The target is the N-terminal domain of a bacterial ATP synthase F1 delta/epsilon subunit: MTTTDIKTNTTLSASIKSKEKILFDGTVRTISSVNERGPFDVLPLHANFITLILNYVILDKGLSTERRFDIEKGVLYVLSNKVDVYVGI

The starting design is a 73-residue minibinder: MSEEEFEEIYKVLSEIAKELEAIGRKGFSLGKKDNELGLKYKFSPKLIELFKEFARLEKFKLYDKDGNLLVEN

Predicted structure:
């Protein structure tokens, strides 16, 4: 990289779990989903929040490492640069 | 995590999310530092009890908006 050293650890720790198993556990650059206000993205250093989600969870949307999980419903929370997702079904 | 633990945290988080949505709050805390979380607003007694349960399940200290300790863990 030819630019000045930018803080390159701007990633999120992410966990996606169902009742039966861990669906994902690792680091990502973004998490995207849908809540009652519409689609949203979580980027690194996002403020803490908790929301109900539906339809999908997308990791690294638009990147080569993109992964999509189709869901009916779940809950997502952000706490200190860690995102935990609990999918109901 | 056991299925019982999953169900418990799922239920508590879901109820918190519903309450926050109902009052139009997106950010609920001042941030988490060193296993501590400070609530940003004076929430209803129901919502405070839910946050306490969240703190117990996730093992962090919880403070109200005035800095009073709610959960020590």
């Amino acid at each position: 990289m030819t630019t000045t050293d930018i803080k390159t650890n701007t990633t999120l720790s992410a966990s996606i779990k169902s009742k039966e198993k861990i669906l994902f556990d690792g680091t990502v650059r973004t998490i995207s989903s849908v809540n009652e206000r519409g689609p949203f993205d979580v980027l690194p250093l996002h403020a803490n929040f908790i929301t109900l989600i539906l339809n999908y969870v997308i990791l690294d949307k638009g990147l080569s490492t993109e992964r999509r999980f189709d869901i009916e419903k779940g809950v997502l929370y952000v706490l200190s640069n860690k995102v935990d997702v609990y999918v109901g079904i | 995590m056991s299925e019982e633990e999953f169900e418990e945290i799922y239920k508590v988080l879901s109820e918190i999310a519903k309450e926050l949505e109902a009052i139009g709050r997106k950010g609920f805390s001042l941030g988490k530092k060193d296993n501590e979380l400070g609530l940003k607003y004076k929430f209803s007694p129901k919502l405070i009890e839910l946050f306490k349960e969240f703190a117990r399940l996730e093992k962090f200290k919880l403070y109200d908006k005035d800095g009073n300790l709610l959960v020590e863990n």

The site is mostly a face of the target's strands, including I50, L52, V75, Y77, L79 and Y86, bordered by the loop residues K19, E36, R37, N48 and S80. The binder lays its first helix across this face, with further contacts from a loop, its strands and its second helix.

Every structure and affinity change here is a prediction, with no experiment behind it. Each candidate is compared with the parent sequence, the best design so far. From here on, residues are the binder's unless marked as the target's.

## Candidate 1: R25F

R25, in the loop after the first helix, has no lasting contact with the target. With phenylalanine there, predicted affinity is about unchanged. The ring only grazes target E36, T51 and L52, probably burying too little to matter.

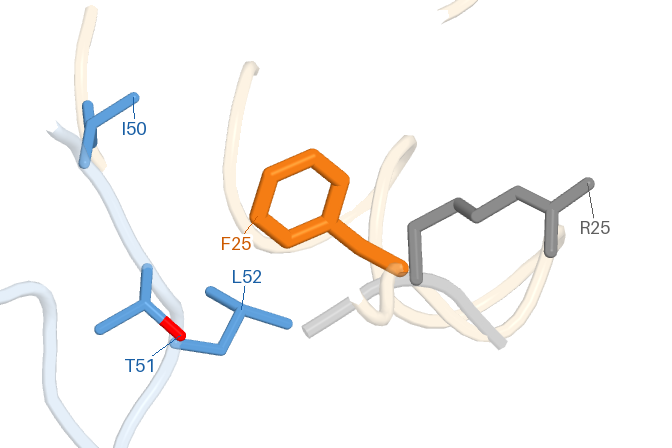
R25F near target I50, T51 and L52, with the old side chain gray, the new one orange and target residues blue. Here and below, any dashes link polar atoms that lie close in one sampled model; a bond that most other predictions lack is treated as absent in the text.

## Candidate 2: M1K/E3R

At the N-terminus, M1 rests on target Y86 and E3 against target K19. Predicted affinity holds steady. K1 lets go of the tyrosine, while R3 keeps its neighbor despite the reversed charge, suggesting that this tip contributes little.

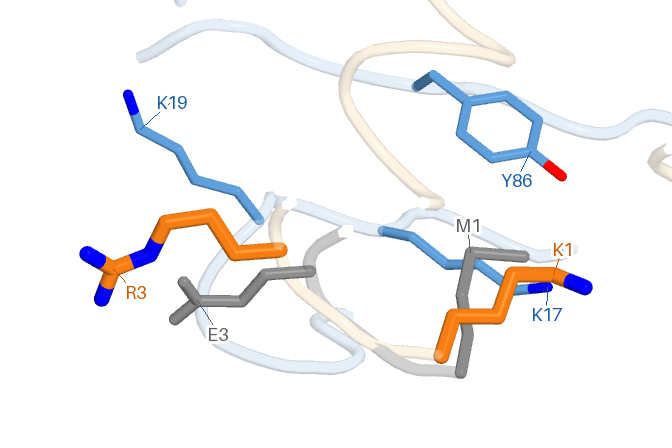
M1K/E3R with target K17, K19 and Y86.

## Candidate 3: I9G/K32Y

I9, in the first helix, leans on target Y86, and K32, in the first strand, makes a backbone hydrogen bond to target S80. Predicted affinity falls sharply. G9 touches nothing, and Y32 only brushes target N48. Glycine removes a hydrophobic contact and tends to weaken helices, a plausible cause, though this pair cannot separate the edits.

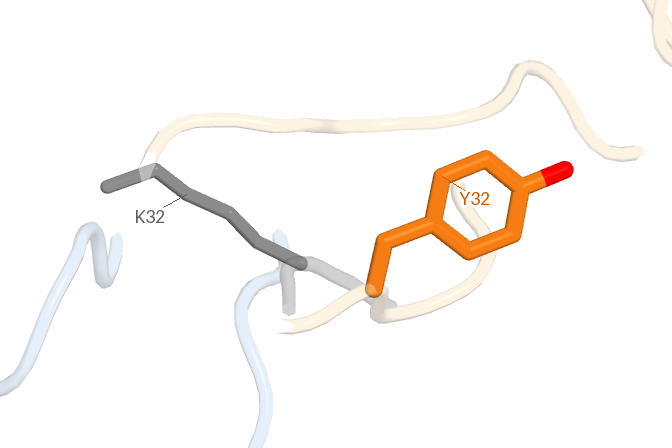
K32Y, with no target residue close enough to draw.

## Candidate 4: S14D/E21Q

Both positions lie in the first helix. S14 skims target L52 and V75, while E21 sits against the like-charged target E36. Predicted affinity falls. Q21 moves onto target L52, and D14 grazes target I89. Placing a charge beside hydrophobic residues may cost more than relieving the repulsion gains, but either edit could be responsible.

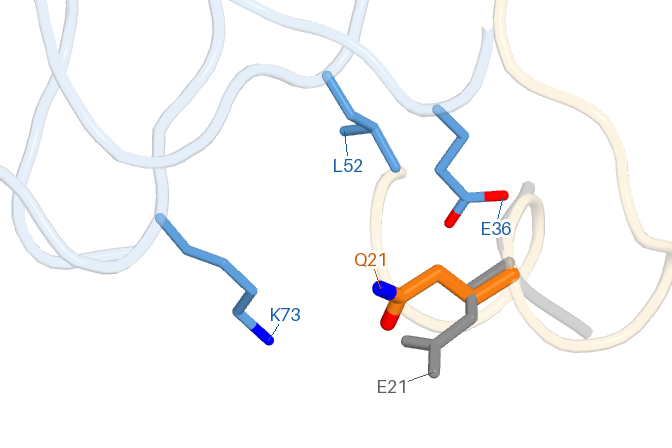
E21Q with target E36, L52 and K73.

## Candidate 5: F6Q/S14A

F6, early in the first helix, nestles among target K17, S18, K19 and Y86, and S14 lies lightly against target L52 and V75. Predicted affinity stays level. Q6 keeps only target K17, now with a hydrogen bond, and A14 meets target I89. These gains may offset the lost ring.

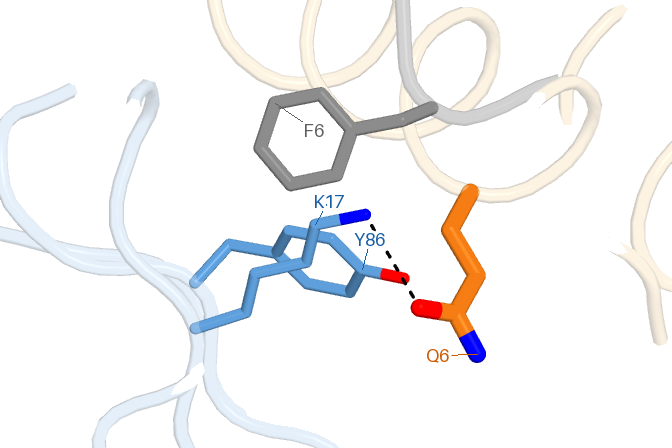
F6Q with target K17 and Y86.

## Candidate 6: L30F/G31T

In the first strand, L30 makes no steady contact and G31 just reaches target N48. Predicted affinity rises, and this becomes the parent sequence. T31 hydrogen-bonds to target N48 and S80, F30 brushes target N48, and E21 gains a salt bridge to target R37. Threonine suits both a strand and polar neighbors, which may help, but the credit belongs to the pair.

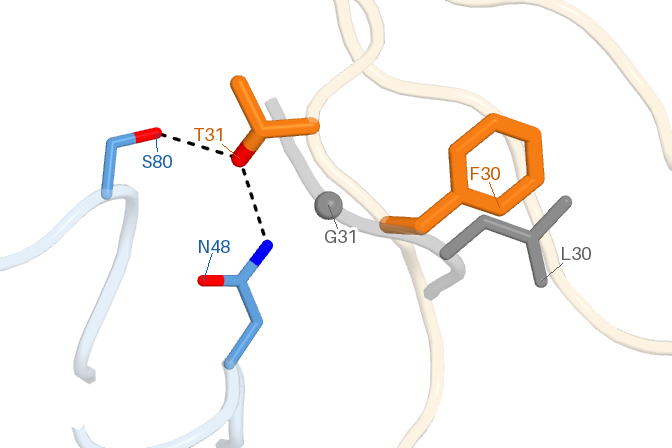
L30F/G31T with target N48 and S80.

## Candidate 7: E7Q/E58Y

E7, in the first helix, forms a salt bridge with target K19. E58, in the second, hydrogen-bonds to target Y77 and Y86. The result is a steep fall in predicted affinity, and the binder shifts. Q7 bonds to the backbone of target K19, while Y58 lies against target Y77 and L79 and bonds to target D84. These contacts apparently cannot replace the original polar anchors, though which loss matters more is unresolved.

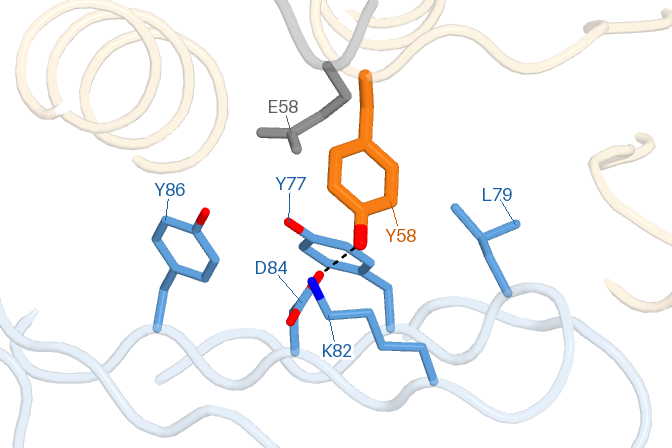
E58Y with target Y77, L79, K82, D84 and Y86.

## Candidate 8: F6V

Valine replaces the ring lying among target K17, S18, K19 and Y86. Predicted affinity drops a long way. V6 hardly reaches target K19, the pose moves, and E7 loses its salt bridge. Valine is probably too short to hold this end of the helix in place.

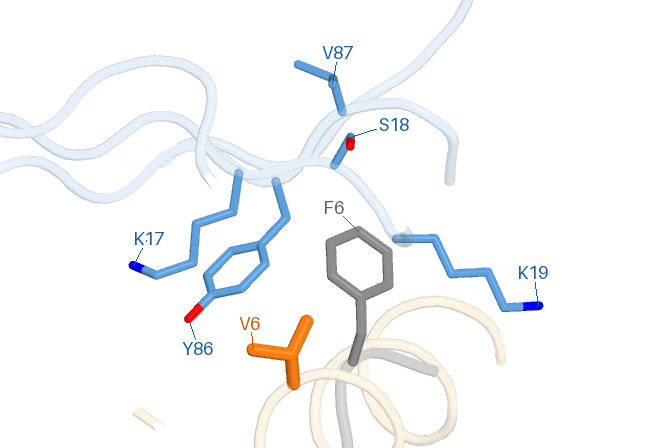
F6V with target K17, S18, K19, Y86 and V87.

## Candidate 9: F6A

The same ring, spanning target K17 to K19 and Y86, now gives way to alanine. Predicted affinity falls heavily. A6 has no steady contact, and again the pose shifts and the salt bridge breaks. Alanine favors helices, so lost reach looks a better explanation than lost helix stability.

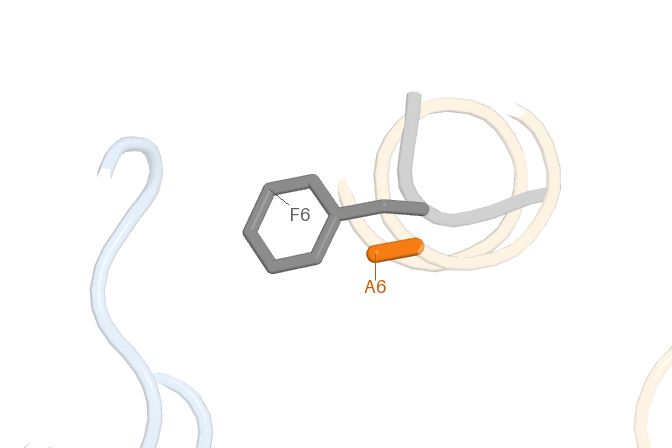
F6A, with no target residue near enough to show.

## Candidate 10: S29D

S29, in the loop before the first strand, hydrogen-bonds to target N48. Here predicted affinity falls. D29 makes only glancing contact with that asparagine, and T31 loses its bonds to target N48 and S80. The larger, charged side chain seems to disturb the neighboring strand's fit.

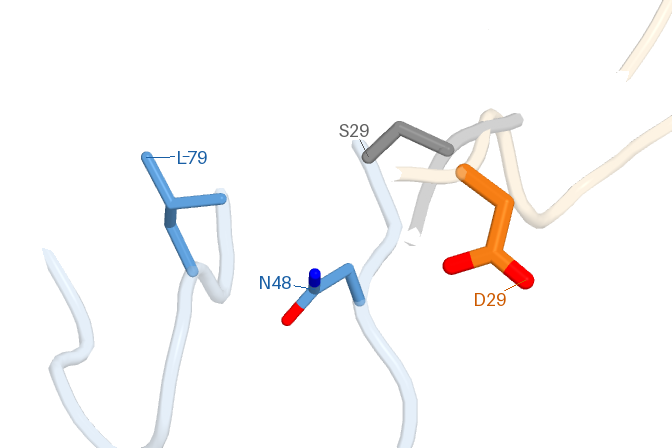
S29D with target N48 and L79.

## Candidate 11: K32Y

In the current parent sequence, K32 has no steady target contact. Predicted affinity rises with tyrosine, and the edit is carried forward. Y32 lies against target L79 and S80, with a backbone hydrogen bond to the latter. F30 settles onto target N48, F49 and I50, while F28 and S29 give up contacts there.

The aromatic pair seems to seat the strand on this largely hydrophobic patch. That casts suspicion on I9G in candidate 3, although that design also lacked F30 and T31.

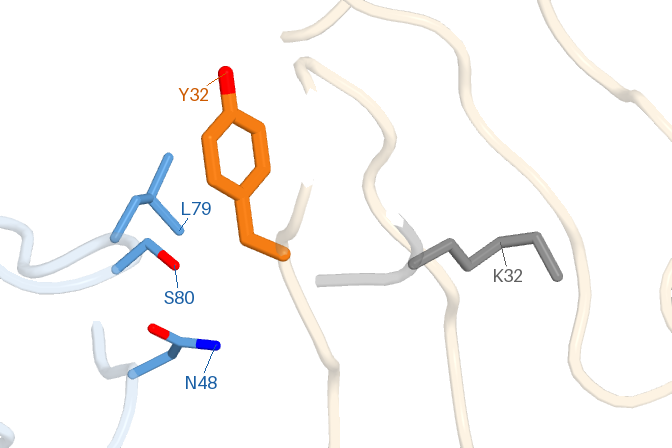
K32Y with target N48, L79 and S80.

## Candidate 12: R25F

This edit returns in a new setting, where R25 lightly touches target R37. Predicted affinity falls sharply. F25 finds no steady partner, L20 leaves target I50, and E3 and E7 no longer rest against target K19. The local contacts do not explain so large a loss, but candidate 1 shows that an edit's effect can depend on its parent sequence.

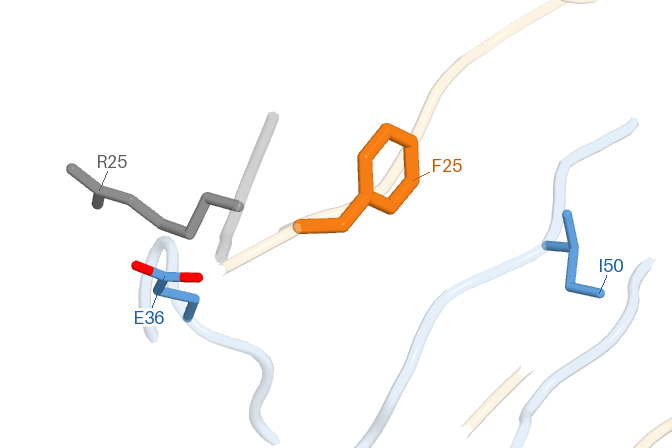
R25F with target E36 and I50.

## Candidate 13: F54H

F54, in the second helix, sits against target I50, Y77 and L79. Histidine brings a large fall in predicted affinity. H54 touches and hydrogen-bonds to target Y77 but loses both aliphatic neighbors. A smaller, polar ring appears ill suited to this greasy patch.

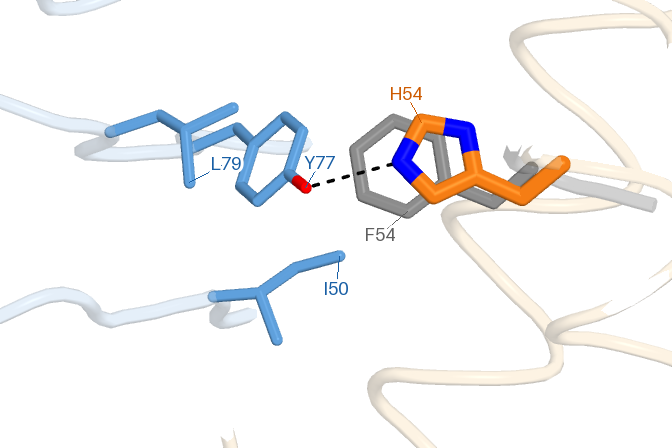
F54H with target I50, Y77 and L79.

## Candidate 14: A22K/R25F

A22, late in the first helix, makes no steady contact, and R25 grazes target R37. Predicted affinity falls far below that of the parent sequence. K22 stays clear of the target. F25 reaches target F49 and F28 returns to target N48, but F30 loses target N48, F49 and I50. That trade may be costly, and since R25F alone already hurts, A22K need not be the cause.

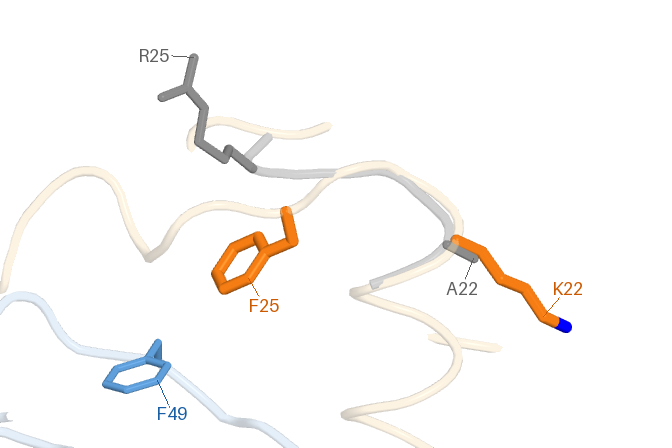
A22K/R25F with target F49.

## Candidate 15: F51A

F51, in the second helix, touches target I50. With alanine, predicted affinity falls. A51 loses that contact, L20 also leaves target I50, and F30 leaves target N48 and F49. L37 and F60 pick up target L79, apparently without compensating. The ring may help brace its hydrophobic neighbors.

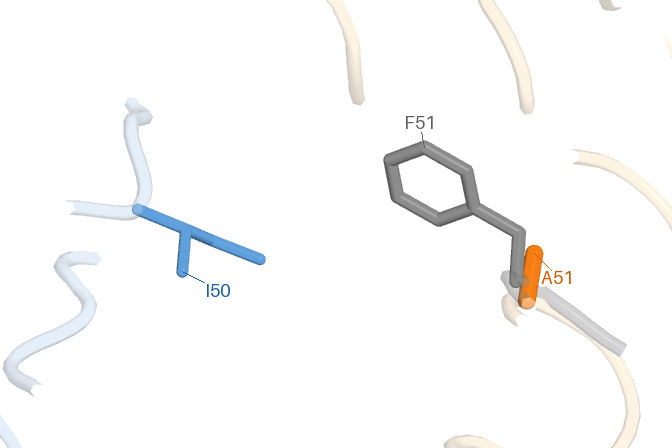
F51A with target I50.

## Candidate 16: F6I/F30V

F6 contacts target K17, S18, K19 and Y86. F30 covers target N48, F49, I50 and L79, with a backbone hydrogen bond to the asparagine. Predicted affinity falls steeply, and the pose shifts. I6 only skims target S18 and K19, and V30 only target N48. Both branched side chains seem to lack the rings' reach, though their separate costs are unknown.

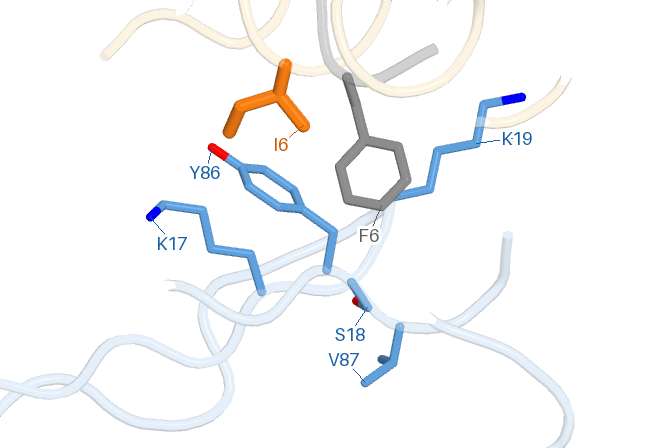
F6I with target K17, S18, K19, Y86 and V87.

## Candidate 17: F54M

Methionine replaces the ring lying against target I50, Y77 and L79. Predicted affinity falls, though less than with histidine. M54 keeps target I50 and Y77 but misses L79, and F51 loses target I50. A flexible hydrophobic chain seems to do only part of the ring's job.

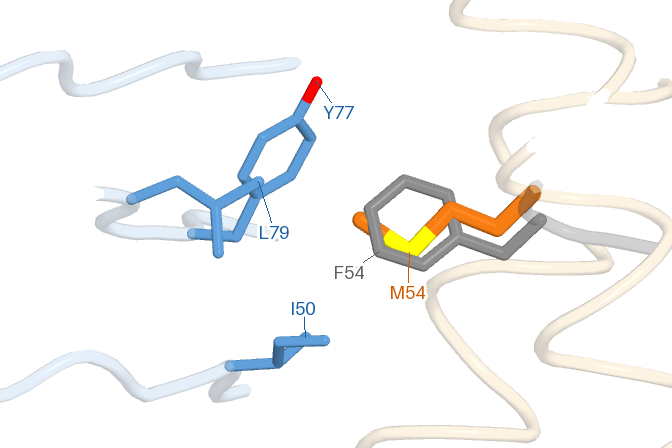
F54M with target I50, Y77 and L79.

## The final design

The best design is candidate 11, carrying L30F/G31T/K32Y: MSEEEFEEIYKVLSEIAKELEAIGRKGFSFTYKDNELGLKYKFSPKLIELFKEFARLEKFKLYDKDGNLLVEN

Its predicted affinity is far above the starting design's, and its interface is modelled with confidence. T31 no longer shows its earlier hydrogen bonds, leaving F30 and Y32 to make the strand's contacts.

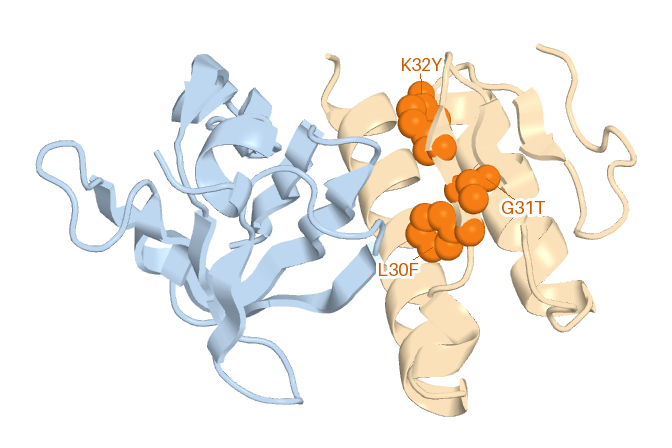
The final complex, with the target pale blue, the binder pale orange and the changed side chains as orange spheres.

## What this target wants

The predictions favor broad hydrophobic coverage of the target's strands. The first helix supplies I9, Y10 and L13 around target V75 and Y86, and I16, A17 and L20 at target I50, although none of these is tested alone. Position 6 appears to need enough reach to meet target K17: phenylalanine works, and glutamine is tolerated alongside S14A.

Around target I50, Y77 and L79, the predictions favor aromatic side chains: F30 and Y32 on the strand, F51 and F54 on the second helix. The polar anchors look worth keeping too, namely E7 with target K19, E58 with target Y86, and the strand's backbone bonds to target N48 and S80.

The N-terminal tip tolerates change. The predictions argue against short or beta-branched residues at 6, shrinking 51, histidine or methionine at 54, aspartate at 29 and, once the strand carries its aromatic pair, phenylalanine at 25.